# A nanobody against a Gemmatimonadota four-helix bundle

The starting design is a nanobody (VHH) that lies against the helices of a four-helix bundle protein from unclassified Gemmatimonadota, using its framework as well as its CDR loops.

Target sequence: MVLRASAGSLLVHDIASSIATDVIGQVRTFGSSERFTLGDQLIRAAVSVPANIAEGCGRGTITDFRRFLLYARGSAQEVLSLLQVARRSRLGRREAIVALENRTALVLKMIVRLYDHPPPDR

Starting design: QWQLVESGGGLVQAGGSLRLSCTASGFTFSRYIMGWYRQTAGNEREWVAFILPSGTSFYADSVKGRFTISRDNAKNTVYLQMNSLKPEDTAVYYCAAQDARGPRDIHWGQGTPVTVSS

The two are predicted to dock like this:
């Protein structure tokens, strides 16, 4: 697989993957009904962020790269929204949920920067 | 026409191993997030593992270290290697395919039963 590799795209993929891993950990602490509803949706959104970044990096044009960054941004926005619902609902450990919100907001900023300044072809 | 067909389920003693397979057709397999869920009688389907197109894998804490998800894009197949099986792992296991783009439609297989005897 040939990727449109850059320090920025690899970093955002790694951070998004780490967010997904930590989301899984927090969802384990939800009550069973919330785990299978809110928790399932949160995990699925969280794994979609790195998935879309990786797909964009495998594309041959800047236009396709940017398109998948928009999908990744949509997924990251959903993660942030669902984390805010979790926090307001007192699900998960409060400090951990807030840290995940902050890290997801960072990922959103990083995606926008990659969209505005796409890496050159290798 | 989407199809996901699971196989490899059966009866096994606690501590044993099983390898589940799921063969896909009717979509671009290599682009999808593939995964496994499981369901016991009277309960909701529980997420078990995901594998991204890139090969990055995620696991529920209850199976981490015991289960391994993998994929073979040339064969349109996702696998779940289940080691150190416990009676608590008894369930019907469902293959799942998820498009990472929006909307997040999920496609299900028919399920393959796994029974772990004590």
């Amino acid at each position: 697989m040939v990727l449109r590799a850059s320090a920025g795209s690899l970093l955002v993929h790694d951070i998004a993957s780490s967010i997904a891993t930590d989301v899984i950990g927090q969802v384990r602490t939800f009550g069973s009904s919330e785990r299978f509803t809110l928790g399932d949706q949160l995990i699925r959104a969280a794994v979609s962020v790195p998935a879309n970044i990786a797909e964009g990096c495998g594309r041959g044009t800047i236009t396709d790269f940017r398109r998948f960054l928009l999908y990744a941004r949509g997924s990251a926005q959903e993660v942030l929204s669902l984390l805010q619902v979790a926090r307001r609902s007192r699900l998960g450990r409060r400090e951990a949920i807030v840290a995940l919100e902050n890290r997801t907001a960072l990922v959103l900023k990083m995606i926008v920067r990659l969209y505005d300044h796409p890496p050159p072809d290798r | 026409q989407w199809q996901l067909v699971e196989s490899g389920g059966g009866l096994v003693q606690a501590g044993g191993s099983l390898r589940l397979s799921c063969t896909a057709s009717g979509f671009t397999f290599s682009r999808y997030i593939m995964g496994w869920y499981r369901q016991t009688a009277g309960n909701e389907r529980e997420w078990v593992a995901f594998i991204l197109p890139s090969g990055t894998s995620f696991y529920a804490d209850s199976v981490k270290g015991r289960f391994t998800i993998s994929r073979d894009n040339a064969k349109n197949t996702v696998y779940l290697q289940m080691n150190s099986l416990k009676p608590e792992d008894t369930a019907v296991y469902y293959c799942a395919a998820q498009d990472a783009r929006g909307p997040r439609d999920i496609h299900w297989g028919q399920g393959t039963p796994v029974t772990v005897s004590s």

Numbering runs sequentially along each chain and follows no antibody scheme. The binder's Ile33, Trp47, Phe50, Leu52 and Phe58 cover a largely nonpolar target surface that includes Ala20, Ile24, Ile43, Val47, Pro50 and Ala51. CDR3 meets a more polar area around target Arg44, Ser48, Asn52 and Glu78, and reaches target Phe68 and Tyr71. From the framework, Tyr37 hydrogen-bonds to target Asp40, and Asp61 forms a salt bridge with target Arg28.

Every structure and outcome here comes from computational prediction, with no laboratory measurement behind it. Each step mutates the working design, the best binder so far, and is compared with it.

## 1. Arg31Lys/Arg104Tyr

Arg31Lys/Arg104Tyr ranks far worse than the starting design. In CDR3, Arg104 hydrogen-bonds to target Ser48 and Ser75 and forms a salt bridge with target Glu78. Tyrosine can hydrogen-bond to the last two but offers no charge. In CDR1, Lys31 settles against target Glu55, close to the like charge of target Arg59. The binder's Tyr37 also loses its hydrogen bond. The missing salt bridge is a plausible cause, though either mutation could be responsible.

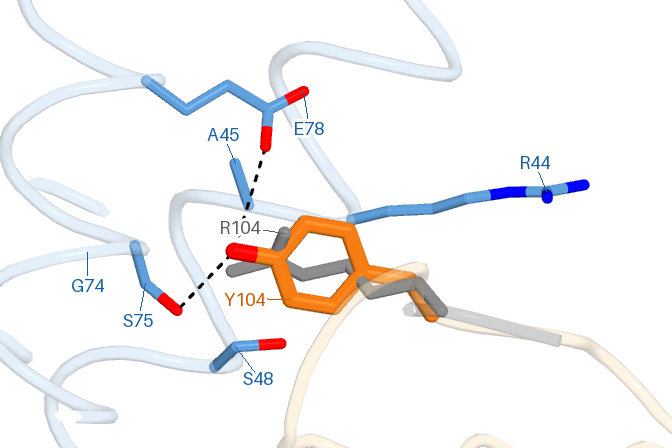
Arg104Tyr beside target Arg44, Ser48, Ser75 and Glu78, with the old side chain gray, the new one orange and target residues blue. Each close-up shows one of several predicted models, with close polar atoms joined by dashes; a bond that most other predictions lack is treated as absent in the text.

## 2. Phe58Trp/Ala100Pro

Phe58Trp/Ala100Pro is a far better predicted binder and becomes the working design. In CDR2, Trp58 keeps the contacts with target Ser17, Ala20, Ile24 and Val47, reaches target Pro50 and hydrogen-bonds to target Thr21. In CDR3, Pro100 retains the backbone hydrogen bond to target Asn52 and now rests on target Ala51 as well as Ser48. Proline may also stiffen the loop, but the gain cannot be assigned to either mutation alone.

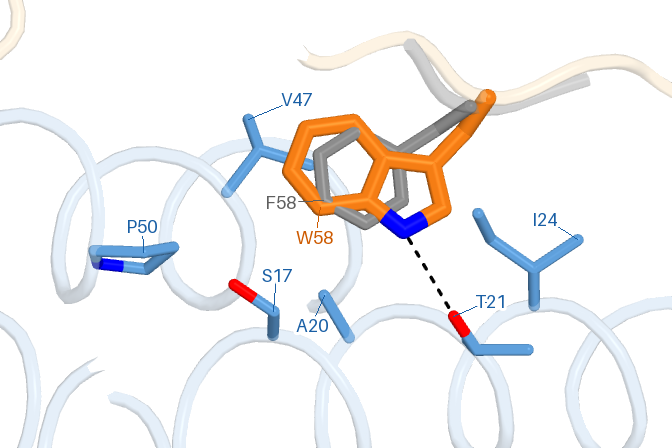
Phe58Trp with target Ser17, Ala20, Thr21, Ile24, Val47 and Pro50.

## 3. Trp58Arg/Ile106Val

Trp58Arg/Ile106Val is predicted to weaken binding greatly. Of the target residues under the tryptophan, Arg58 keeps only Ser17, while Val106 in CDR3 still meets target Arg44. Contacts shift elsewhere too: binder Glu44 gains a salt bridge to target Arg35, and binder Tyr37 loses its hydrogen bond. A charged side chain probably suits the nonpolar patch poorly, although the shorter valine may contribute.

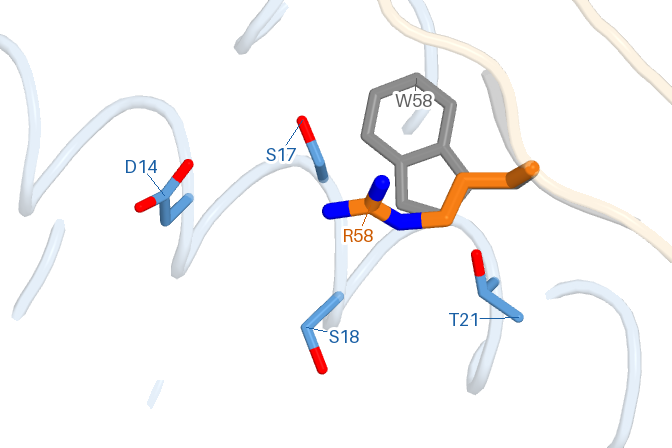
Trp58Arg near target Asp14, Ser17, Ser18 and Thr21, with the old binder laid onto the new pose.

## 4. Pro100Asp

With Pro100Asp, the design ranks far lower. Proline fits against target Ser48 and Ala51, where a carboxylate might be costly to bury. The variant has no reliable predicted placement, however, so its contacts cannot confirm this.

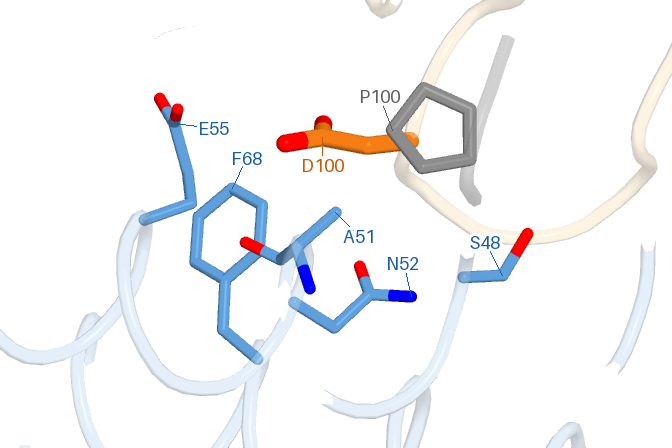
Pro100Asp with target Ser48, Ala51, Asn52, Glu55 and Phe68.

## 5. Pro100Met

Pro100Met gives a poorer predicted binder. Methionine preserves the contact with target Ala51 and the backbone hydrogen bond to target Asn52, but leaves target Ser48. Nearby, binder Arg104 loses its packing against target Arg44 and its hydrogen bond to target Ser75. This suggests that the compact proline ring helps position the rest of CDR3.

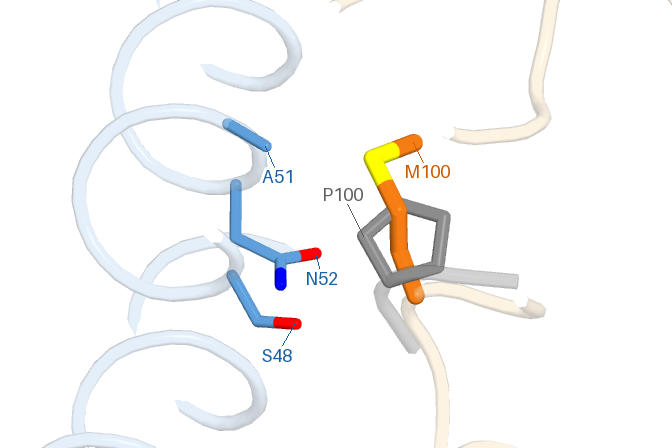
Pro100Met beside target Ser48, Ala51 and Asn52.

## 6. Trp58Leu/Asp105Tyr

Trp58Leu/Asp105Tyr ranks much worse. Leucine only grazes the patch that tryptophan covers, so nonpolar character without a broad ring may be insufficient. In CDR3, Asp105 has a faint contact with target Arg44, and Tyr105 finds no lasting partner. The hydrogen bond from binder Tyr37 to target Asp40 also disappears. The effects of the two mutations cannot be separated.

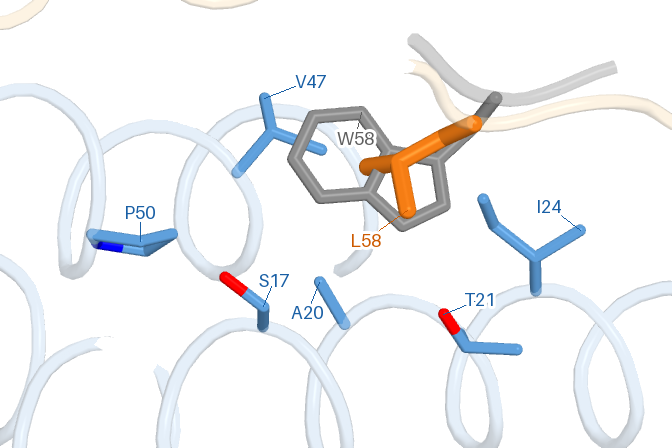
Trp58Leu with target Ser17, Ala20, Thr21, Ile24, Val47 and Pro50.

## 7. Ile106Thr

Ile106Thr is predicted to weaken binding. Isoleucine lies against target Arg44, whose long side chain offers nonpolar surface below its charged tip. The smaller, more polar threonine hardly reaches it, and binder Arg104 loses contact with target Ala45. Looser packing at this end of CDR3 is the likely cost.

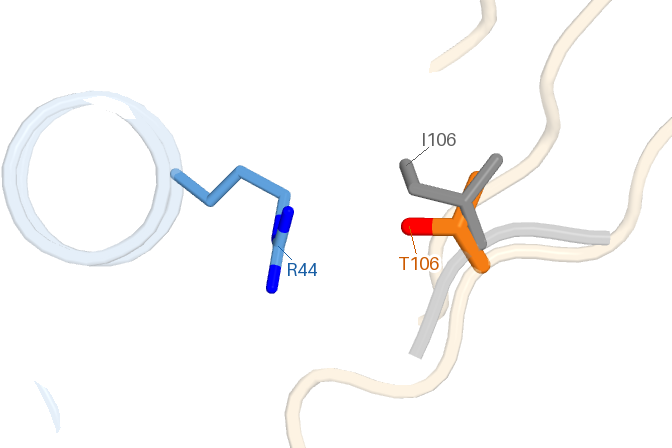
Ile106Thr next to target Arg44.

## 8. Leu52Phe

Leu52Phe ranks far below the working design. Leucine in CDR2 sits against target Pro50 and Ala51, and a rigid, larger ring may not fit so close to the helix. That remains a guess, because the variant cannot be placed on the target with confidence.

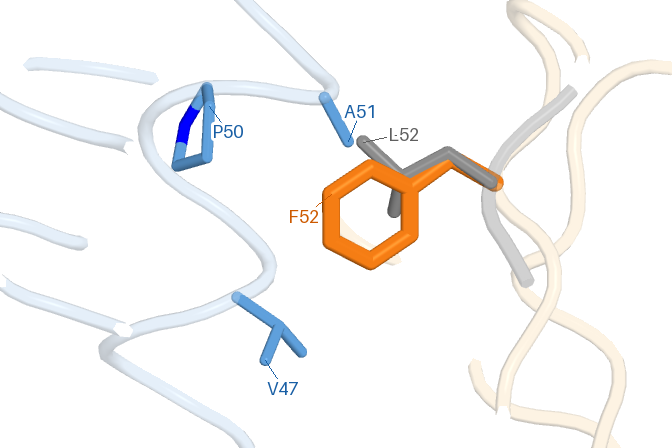
Leu52Phe with target Val47, Pro50 and Ala51.

## 9. Trp58Tyr

Trp58Tyr ranks higher and is carried forward. Tyrosine keeps the nonpolar core of the patch, target Ala20, Ile24 and Val47, while giving up target Ser17, Thr21 and Pro50, including the hydrogen bond. Binder Leu52 also loses contact with target Pro50. These losses do not explain an improvement, though the smaller ring may sit more comfortably.

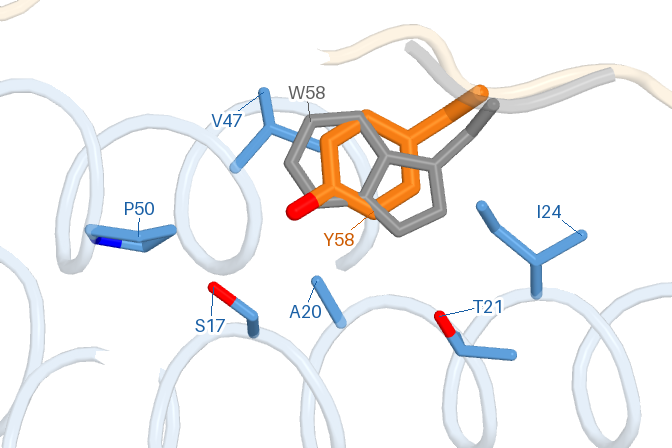
Trp58Tyr among target Ser17, Ala20, Thr21, Ile24, Val47 and Pro50.

## 10. Arg101Phe

Arg101Phe makes a far poorer predicted binder. In CDR3, Arg101 lies against target Phe68 and Tyr71, aromatic rings that can attract a positively charged group. Phenylalanine lacks both that charge and arginine's flexible reach. Either may matter, but the modelled complex is too uncertain to say.

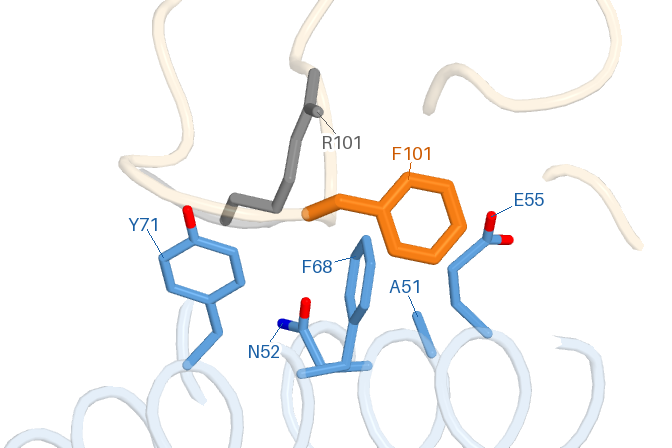
Arg101Phe near target Asn52, Glu55, Phe68 and Tyr71.

## 11. Gln98Phe

Gln98Phe is predicted to strengthen binding and joins the working design. In CDR3, glutamine hydrogen-bonds to target Ser48 and to the backbone of target Arg44. Phenylalanine gives up both bonds but stays against that arginine, and binder Arg104 gains packing against target Ser75. An aromatic face may be worth more here than polar bonds that compete with water.

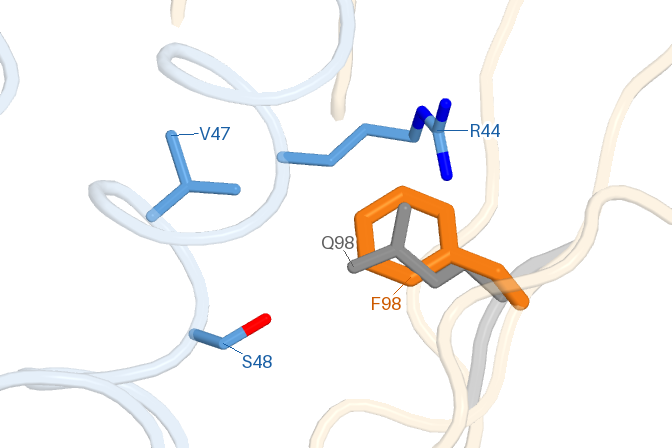
Gln98Phe with target Arg44, Val47 and Ser48.

## 12. Leu52Ala

Leu52Ala ranks about the same, so leucine stays. In the working design, Leu52 now rests on target Val47 and Ala51, whereas alanine only brushes the latter. The leucine's packing apparently contributes little.

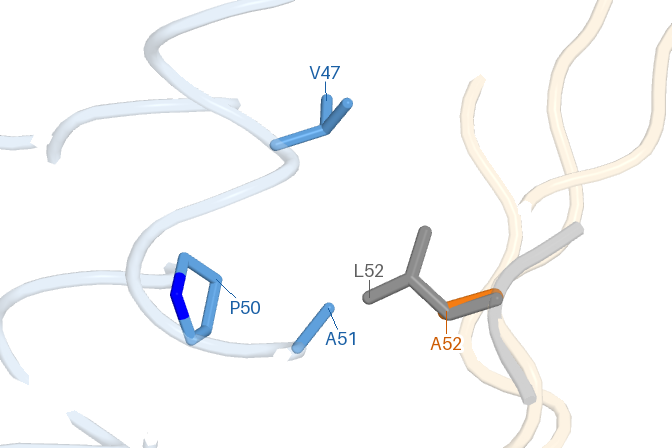
Leu52Ala beside target Val47, Pro50 and Ala51.

## 13. Ser54Asp

Ser54Asp leaves predicted binding essentially unchanged and is not kept. Ser54 in CDR2 has no stable contact with the target, and aspartate only skims target His13 and Ala54. The position seems peripheral enough to accept a charge without consequence.

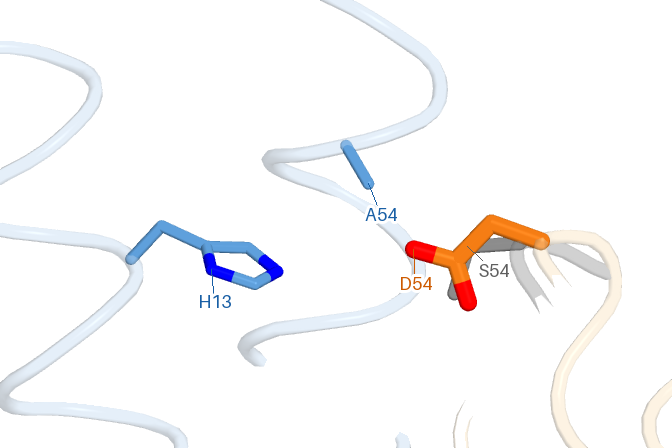
Ser54Asp near target His13 and Ala54.

## 14. Tyr58Phe

Tyr58Phe ranks about level with the working design, which keeps tyrosine. Both rings cover target Ala20, Ile24 and Val47, and binder Leu52 regains contact with target Pro50. The ring appears to do the work, with little help from the hydroxyl.

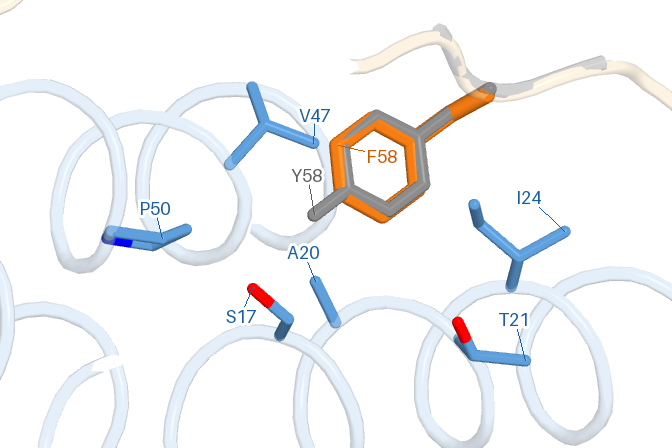
Tyr58Phe with target residues including Ala20, Ile24 and Val47.

## 15. Leu52Trp

Leu52Trp is predicted to weaken binding sharply. Tryptophan reaches target His13, Pro50 and Ala51 and hydrogen-bonds to the backbone of target Val47, but binder Pro100 loses its contact with target Ala51. Since phenylalanine also fares badly here and alanine is tolerated, bulk probably disturbs how the neighboring loops sit.

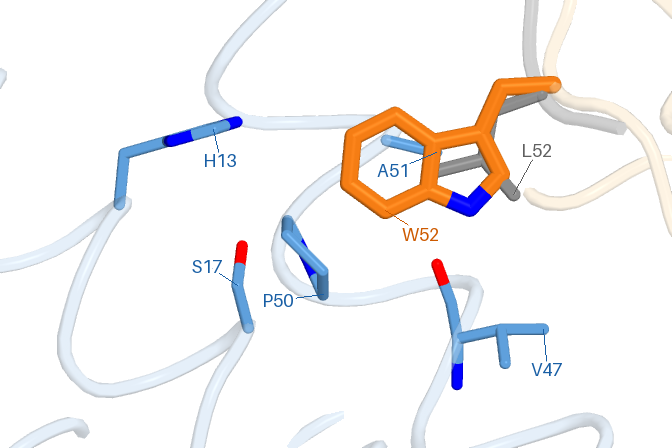
Leu52Trp among target His13, Ser17, Val47, Pro50 and Ala51.

## 16. Leu52Ser

Leu52Ser makes no appreciable difference to the ranking and is not adopted. Like alanine, serine gives up target Val47 and makes only a glancing contact with target Ala51. Tolerance of a small polar residue supports the idea that size is the main constraint here.

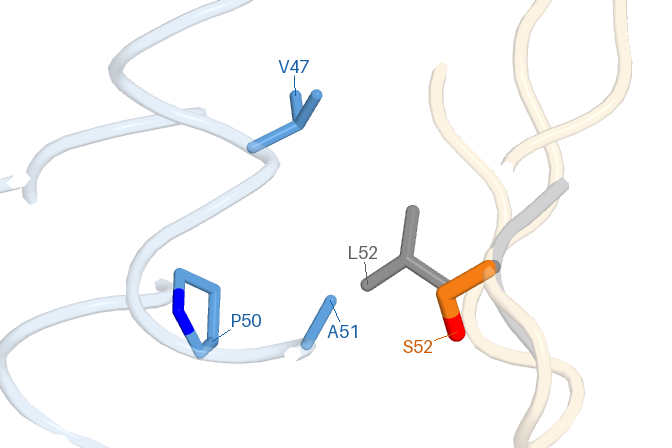
Leu52Ser next to target Val47, Pro50 and Ala51.

## 17. Phe98Trp/Ile106Leu

Phe98Trp/Ile106Leu ranks worse. Both new side chains remain against target Arg44, and Trp98 adds contact with target Val47 and a hydrogen bond to target Ser48. The contacts therefore do not account for the decline. Either the larger ring or leucine's different branching could fit less well around the arginine.

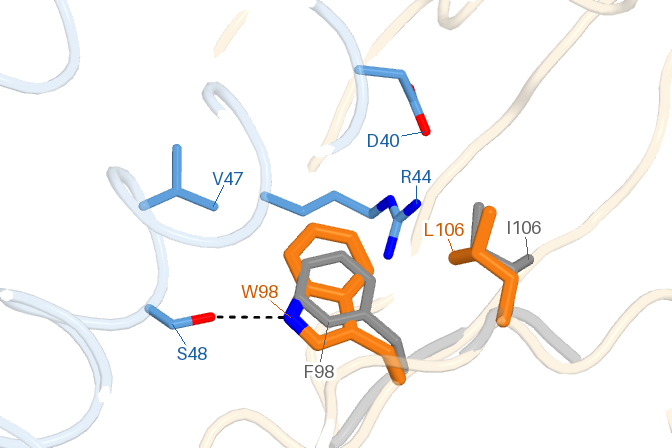
Phe98Trp/Ile106Leu with target Asp40, Arg44, Val47 and Ser48.

## 18. Arg31Tyr

With Arg31Tyr, predicted binding is about the same, and arginine is retained. Tyrosine removes a positive charge near target Arg59 and lies against target Glu55. Both changes look favorable, so the flat result suggests that this edge of the interface carries little weight.

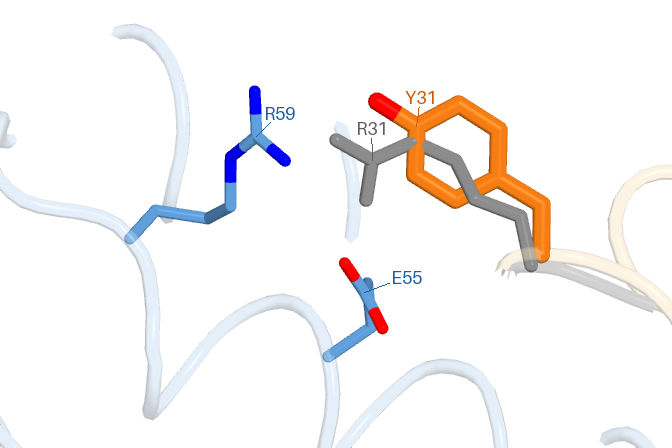
Arg31Tyr beside target Glu55 and Arg59.

## The best design

The highest-ranked design is the one from step 11: QWQLVESGGGLVQAGGSLRLSCTASGFTFSRYIMGWYRQTAGNEREWVAFILPSGTSYYADSVKGRFTISRDNAKNTVYLQMNSLKPEDTAVYYCAAFDPRGPRDIHWGQGTPVTVSS

It differs from the start by Phe58Tyr/Gln98Phe/Ala100Pro, ranks far better than the start, and has a confidently predicted interface.

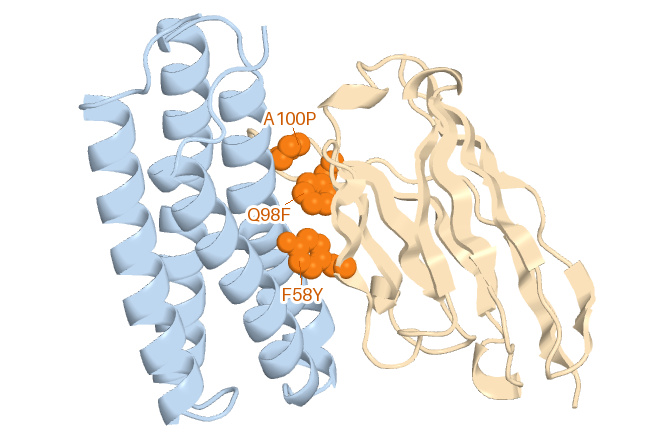
The whole final complex, with the target pale blue, the binder pale orange and the side chains that differ from the start as orange spheres.

## What this target wants from a binder

The predictions favor an aromatic ring at binder position 58, over target Ala20, Ile24 and Val47. Tyrosine ranks above tryptophan and about level with phenylalanine. Variants with leucine or arginine there rank far lower, although each carries a second mutation.

In CDR3, they favor Phe98 and Ile106 against target Arg44, and Pro100 against target Ser48 and Ala51. Threonine at 106 and methionine or aspartate at 100 all rank lower. They also favor keeping two binder arginines: Arg101 on target Phe68 and Tyr71, and Arg104 paired with target Glu78, though the evidence for the latter comes from a double mutation.

Binder position 52 accepts leucine, alanine or serine, but large aromatic side chains are best avoided. Tyrosine at 31 and aspartate at 54 make little difference. The binder's Tyr37, Trp47, Phe50 and Asp61 contact the target in both the starting and final designs, but are untested by mutation. Overall, the predictions favor side chains that fit the helical surface, and extra bulk or an added hydrogen bond does not reliably improve the ranking.